The target is cytochrome c from Vibrio: MRKFFFSAVLLLLASSSGFAGYKWFTDNQYGEADLAAGQQYFESYCVSCHGDKGHGDGMVTKATNIKPDNIFDELTNPFGTKVELIGTVLEGENGQSGAMPSFKSVLSEKQVNDIFEYIKSIN

The starting nanobody, numbered sequentially along its chain: EVQLLESGGGLVQPGGSLRLSCAASGFTFSNKQMYWVRQAPGKGPEWVSTIIANIVHHYYADSVKGRFTISRDNSKNTLYLQMNSLRAEDTAVYYCAKYERPFSKNSGDYRGQGTLVTVSS

This is the structural model for those sequences.
Amino acid sequence: MRKFFFSAVLLLLASSSGFAGYKWFTDNQYGEADLAAGQQYFESYCVSCHGDKGHGDGMVTKATNIKPDNIFDELTNPFGTKVELIGTVLEGENGQSGAMPSFKSVLSEKQVNDIFEYIKSIN
Amino acid sequence: EVQLLESGGGLVQPGGSLRLSCAASGFTFSNKQMYWVRQAPGKGPEWVSTIIANIVHHYYADSVKGRFTISRDNSKNTLYLQMNSLRAEDTAVYYCAKYERPFSKNSGDYRGQGTLVTVSS
Repeated sequence: MRKFFFSAVLLLLASSSGFAGYKWFTDNQYGEADLAAGQQYFESYCVSCHGDKGHGDGMVTKATNIKPDNIFDELTNPFGTKVELIGTVLEGENGQSGAMPSFKSVLSEKQVNDIFEYIKSIN
Repeated sequence: EVQLLESGGGLVQPGGSLRLSCAASGFTFSNKQMYWVRQAPGKGPEWVSTIIANIVHHYYADSVKGRFTISRDNSKNTLYLQMNSLRAEDTAVYYCAKYERPFSKNSGDYRGQGTLVTVSS
């Protein structure tokens, strides 16, 4: 009985309907966003690299080889999850270019969710 | 009212050093990204360096990396740019700047009046 339960859960996550349910649940776990706080944190930590709307077109890109992600494109990707994107912000991008620092010393998961909902609200 | 006042510019020989200062008021300085931009005669503005609030990472234009150091003193509401190994191509008016939301204004970021740096033999 328990072995069939684990197998059924894995099969549900492998299907498009099962992934959609998982994505909905994990994307919505953070409660109601504080958009004013999200704006303040975005302007404090993100804008020079990711640009005014989070498109990855900040001032840094004009005079370096740094290529920041388009956050809005990532947030609207139906095959991604918000929890993975929050993890990237908190842990940083140490294996790629090393240009995305870790923000876990200054931001919580909830505060990163506030940033992401702010970005969605201005796009 | 946001105010940014640059100082420390002057005439210097190639290979010399200068330290620019930017006194800030009218906003919470400690939690804002601050940056330096410069404008050489007859050229458009060029981003030089950015400091992100409350983390150790700083970013530099490739043209100044290794020669310039951005820093801030939050207790004095002051941004700094230490410029070493100066070259003639560093001649410009230097501005400190604060990011501003694009939807709240029709203009760009806040910046001061600038300070002139001239590198000449």

All structures and outcomes here are computed predictions, and none has been checked by experiment.

The first round makes Ala53Pro in the binder's CDR2, where the alanine only grazes Ser44 and Tyr45 on a target helix. The model suggests that this raises affinity. Proline settles against target Tyr45, although binder His57 loses contact with target Pro101. The ring probably offers the tyrosine more nonpolar surface and may also stiffen the loop. This variant becomes the template for further substitutions.

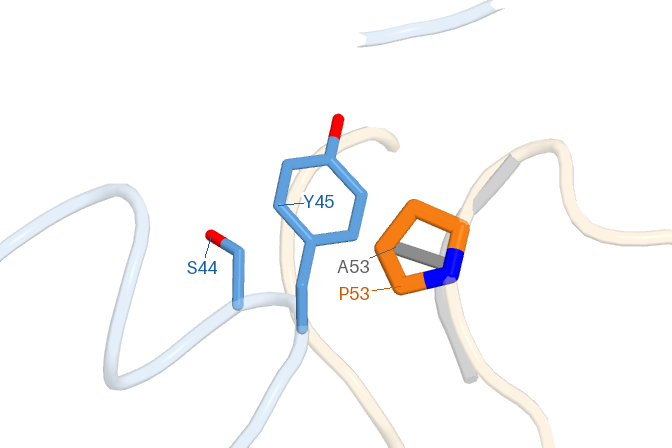
Ala53Pro beside target Ser44 and Tyr45, with the old side chain gray, the new one orange and target residues blue. In every panel, a dashed line is a polar contact in that particular model; the description keeps to bonds found in a majority of the models.

Next comes Tyr59Val, also in CDR2. The tyrosine lies against target Ile66 and hydrogen-bonds to the backbone of target Ala99. The substitution is predicted to weaken binding. Valine touches target Val60 instead, and binder His57 regains target Pro101, but the short side chain seems unable to reach the loop residues that tyrosine held.

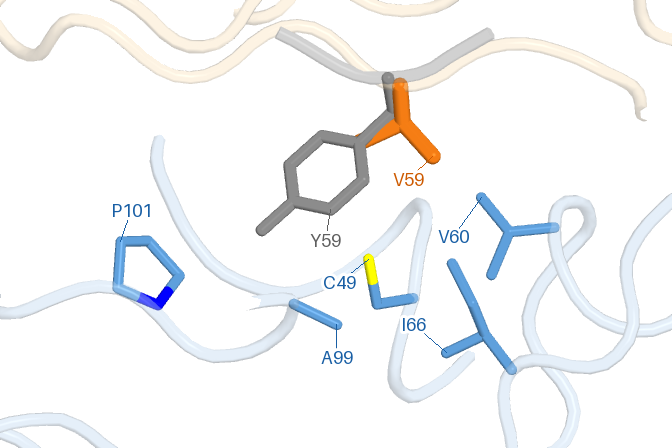
Tyr59Val among target Cys49, Val60, Ile66, Ala99 and Pro101.

Tyr59Met replaces the same tyrosine, with its links to target Ile66 and Ala99, by a long, flexible side chain. In the prediction, this weakens binding greatly. Methionine rests on target Cys49 and keeps neither original contact. Hydrophobic length is apparently no substitute for a rigid ring tipped with a hydroxyl.

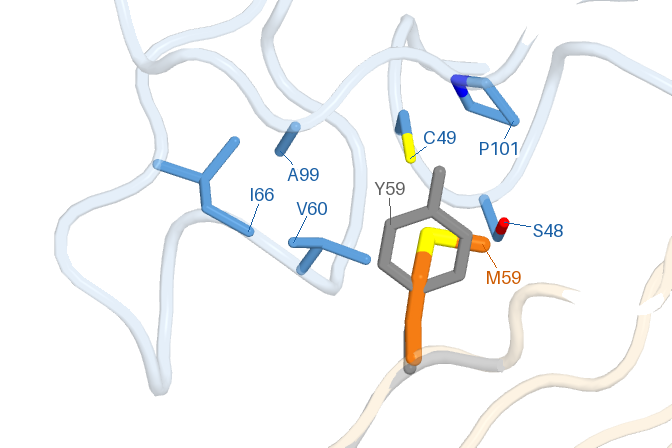
Tyr59Met with target Ser48, Cys49, Val60, Ile66 and Ala99.

In CDR1, Asn31Tyr changes a residue that makes a backbone hydrogen bond with target Ser44. All told, the variant is expected to bind more weakly than the template. The hydrogen bond survives and the ring finds no new partner, so the contacts do not explain the loss.

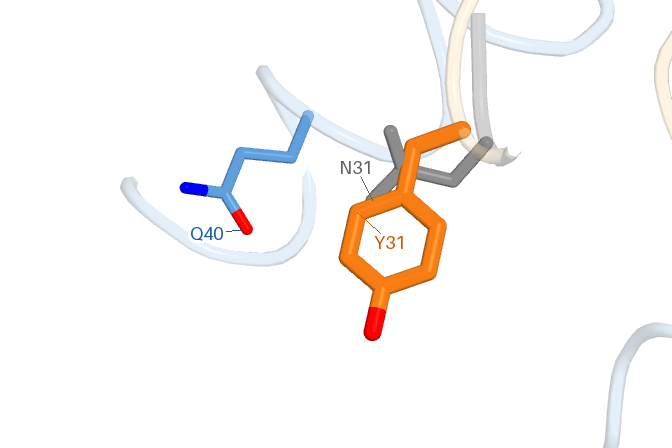
Asn31Tyr near target Gln40.

The following round pairs Tyr35Ser in CDR1 with Tyr99Glu in CDR3. Binder Tyr35 leans on target Met59, while binder Tyr99 covers target Glu43 and Val47. For this variant, modelled affinity decreases relative to the template. Serine only brushes target Ser48 and Met59, and the glutamate sits against the like charge of target Glu43. Binder Glu100 picks up target Val47 and Met59, and binder Arg101 forms a salt bridge with Glu43. Lost aromatic packing or charge repulsion could outweigh those gains, but the two substitutions cannot be judged separately.

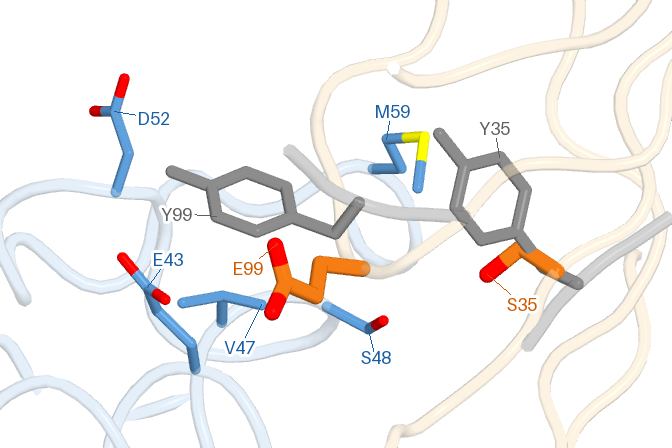
Tyr35Ser and Tyr99Glu with target Glu43, Val47, Ser48, Asp52 and Met59.

Tyr59Pro returns to the CDR2 tyrosine that bridges target Ile66 and Ala99. It is likely a major setback. The model cannot place this variant on the target with confidence, so there are no new contacts to interpret. Like valine and methionine, proline lacks the aromatic ring and hydroxyl, and it may distort the local backbone as well.

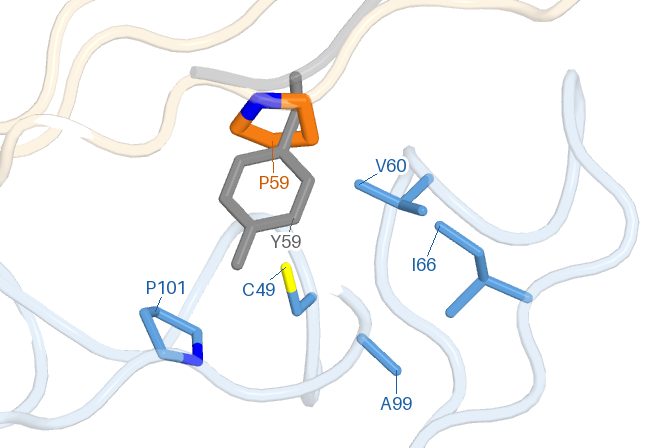
Tyr59Pro with target Cys49, Val60, Ile66, Ala99 and Pro101.

Gln33Ile in CDR1 comes together with Lys105Ala in CDR3. The glutamine rests on target Ser44 and hydrogen-bonds to the backbone of target Glu43, Ser44 and Ser48, as well as to the Ser48 side chain. The lysine has no lasting partner on the target. The model suggests that the pair leaves affinity lower than before. Isoleucine fits against target Ser44, Tyr45 and Ser48 without the hydrogen bonds, and the alanine stays clear. The missing polar network is the likelier cause, though this round alone cannot show that.

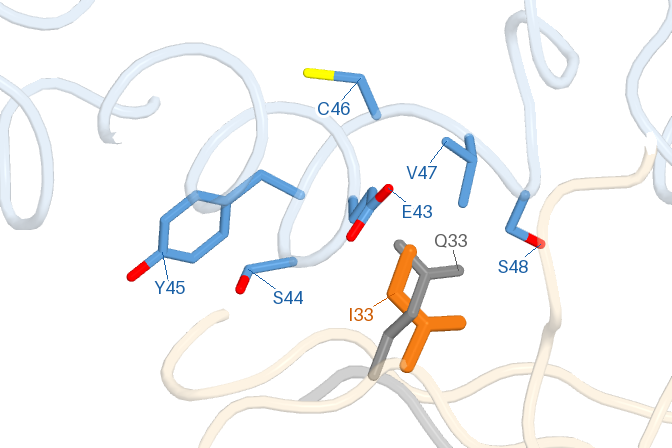
Gln33Ile against the target stretch from Glu43 to Ser48.

Gln33Ile is then made alone, replacing the glutamine bonded to target Glu43, Ser44 and Ser48 while binder Lys105 stays. It is predicted to weaken binding. Isoleucine makes the same contacts as in the pair, and binder Ile55 slips off target Val106. This substitution is thus enough to cause a loss, which suggests that nonpolar packing cannot replace hydrogen bonding on this part of the helix.

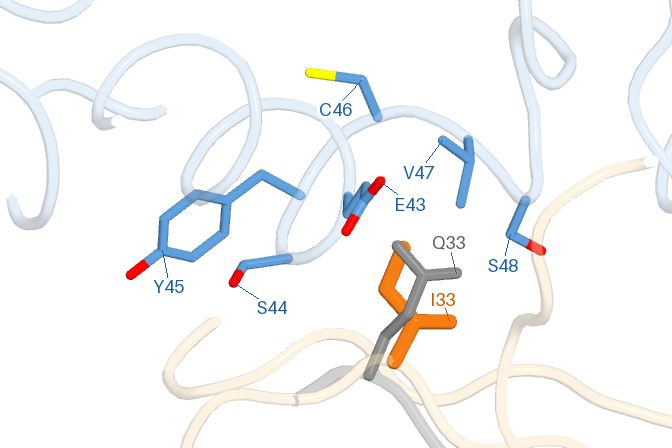
Gln33Ile with target Glu43, Ser44, Tyr45, Val47 and Ser48.

One position earlier in CDR1, Lys32His alters a residue with no stable contact on the target. This change in the binder is computed to strengthen binding. Histidine makes no stable contact either, so the interface offers no direct explanation. Removing a positive charge, or changing how the loop sits around binder Gln33, might contribute. His32 joins Pro53 in the template.

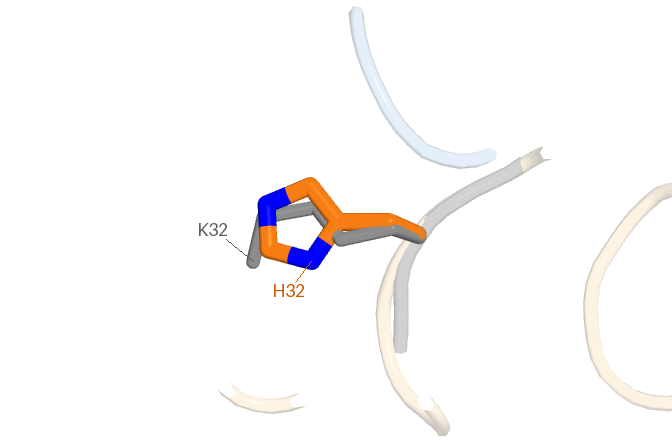
Lys32His, with no target residue near enough to be drawn.

Ile52Leu in CDR2 and Arg101Lys in CDR3 are tried together. The isoleucine touches target Tyr45, and the arginine lies along target Gln39. Overall, the variant is expected to bind far more weakly. Leucine keeps Tyr45 and adds target Phe103, while lysine only skims target Gln39 and Glu43. Binder Pro53 and His57 gain target Ser44 and Pro101, respectively, but binder Ile55 loses target Pro101 and Phe103, and binder Tyr59 loses target Ile66. The altered branching may shift CDR2 on the target loops, although the lysine could share the blame.

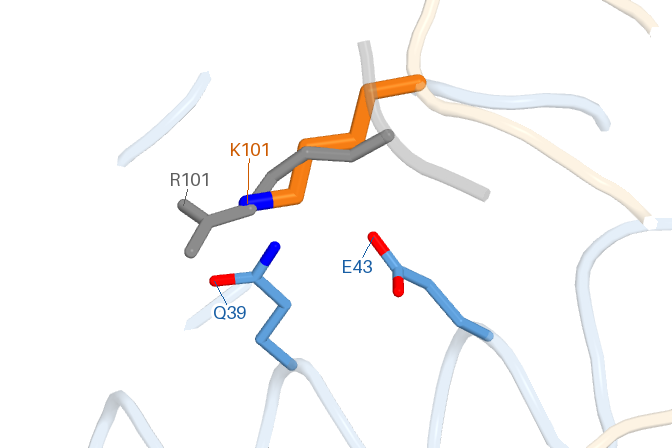
Arg101Lys near target Gln39 and Glu43.

His58Ser changes a CDR2 residue that does not consistently touch the target. The variant's predicted affinity roughly matches that of the template. Serine makes no steady contact itself, but nearby, binder Pro53 meets target Ser44, binder Asn54 hydrogen-bonds to target Tyr45, and binder His57 reaches target Pro101. These additions appear to bring little net benefit, and the template keeps His58.

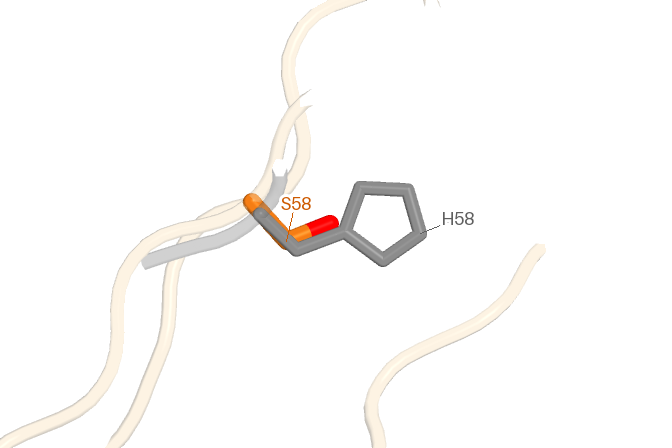
His58Ser, with no target residue within drawing range.

Two CDR1 substitutions follow, Gln33Ser and Tyr35Trp. The glutamine hydrogen-bonds to target Glu43, Ser44 and Ser48 and here also touches Val47, while the tyrosine sits on target Met59. The combination is likely a large setback. Serine retains only the bond to the Ser44 backbone. Tryptophan keeps Met59 and adds Ser48, and binder Tyr59 parts from target Cys49. Serine is probably too short to span the polar network, and the larger indole may crowd the site, but their effects are not separated.

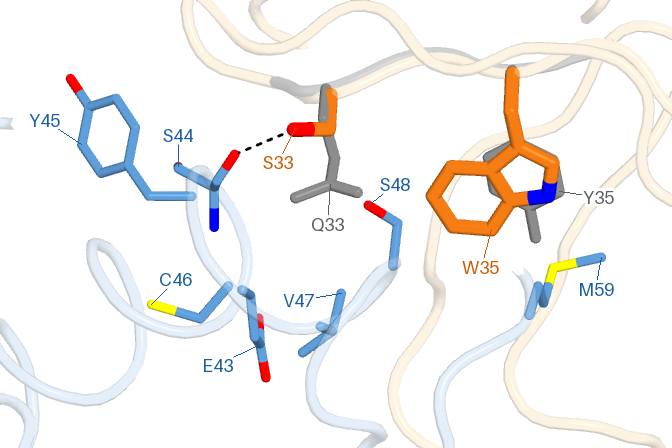
Gln33Ser and Tyr35Trp with target Glu43 through Ser48 and Met59.

Gln33His is combined with Asn106Arg in CDR3. The glutamine again starts out bonded to the target helix, whereas the asparagine has no regular target contact. The model suggests that affinity falls far below the template's. It finds no reliable arrangement for the complex, so any explanation is tentative. Histidine may lack the reach and geometry of glutamine's amide, in keeping with the other replacements there, but a cost from the arginine cannot be excluded.

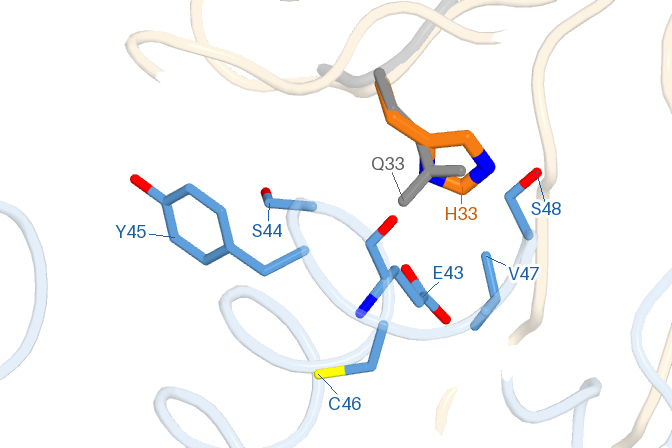
Gln33His beside target residues Glu43 through Ser48.

His58Ser is tried again, now with Lys105Gly in CDR3. Neither original residue holds on to the target. The pair is predicted to improve binding. Neither new residue engages the target steadily, and the contacts gained by binder Pro53, Asn54 and His57 are those seen with His58Ser alone. Since that variant was about neutral, the gain points to Lys105Gly, by itself or in concert with Ser58. Glycine may let CDR3 adopt a more comfortable backbone conformation. Both substitutions enter the template.

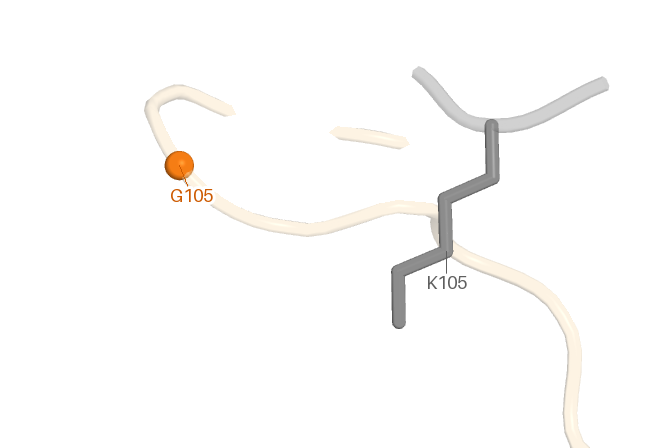
Lys105Gly, with the old binder laid onto the new pose and no target residue close enough to be drawn.

Pro53Ala restores the starting CDR2 residue, alongside Pro102Glu in CDR3. Binder Pro53 lies against target Ser44 and Tyr45, and binder Pro102 against target Asp52. Replacing both prolines is computed to weaken binding. Alanine touches Ser44 and forms a backbone-to-backbone hydrogen bond with it, but gives up Tyr45. Glutamate finds no lasting partner, perhaps because Asp52 repels it. Binder Ser107 now touches and hydrogen-bonds to that aspartate, and binder Arg101 reaches target Ile122. The result agrees with the first round's preference for Pro53, though either substitution may contribute, and the template stays as it is.

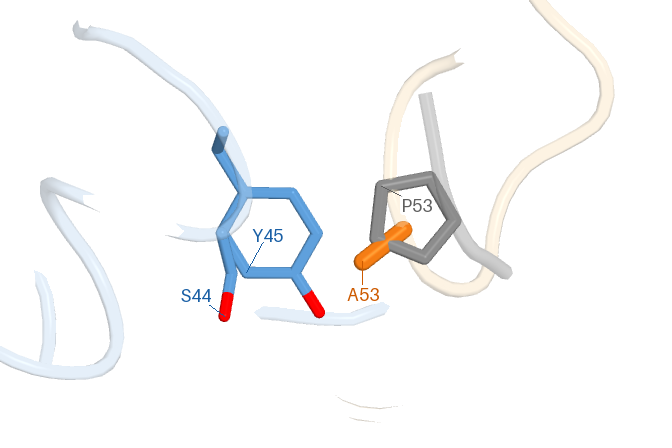
Pro53Ala beside target Ser44 and Tyr45.

The best design of the series carries Lys32His, Ala53Pro, His58Ser and Lys105Gly. It is predicted to bind far better than the start, with a confidently modelled interface.

Its sequence: EVQLLESGGGLVQPGGSLRLSCAASGFTFSNHQMYWVRQAPGKGPEWVSTIIPNIVHSYYADSVKGRFTISRDNSKNTLYLQMNSLRAEDTAVYYCAKYERPFSGNSGDYRGQGTLVTVSS

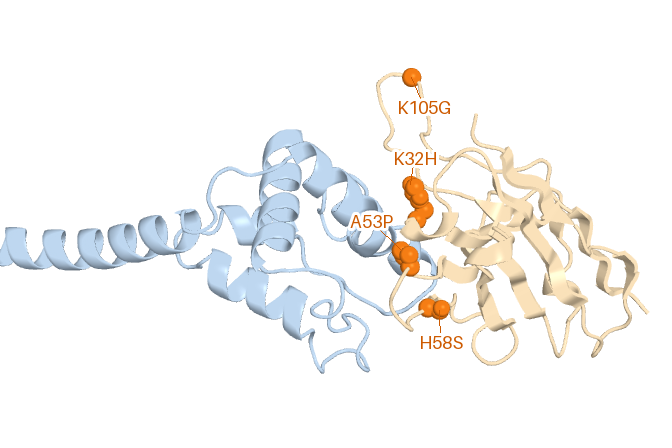
The whole final complex, with the target pale blue, the binder pale orange and side chains that differ from the start as orange spheres.

The predictions favor a binder that meets the target's helical Glu43 to Ser48 stretch with hydrogen bonds and surrounds them with close packing. On the binder, that means glutamine at 33 for its long amide, proline at 53 against target Tyr45, and tyrosine at 59, whose ring and hydroxyl suit target Cys49, Val60, Ile66 and the Ala99 backbone. Paired substitutions give more tentative support to aromatic Tyr35 and Tyr99, branched Ile52, Arg101 and Pro102. Binder Trp47, over target Met59, Val60, Ala63 and Thr64, and binder Ile55, on target Pro101, Phe103 and Val106, supply further hydrophobic contact but are not varied. Away from direct contact, the model prefers histidine at 32 and, alongside Ser58, glycine at 105 over the original lysines. It disfavors shortening Gln33 or making it nonpolar, removing the aromatic ring at 59, placing tyrosine at 31 and, less certainly, bringing acidic side chains near target Glu43 or Asp52.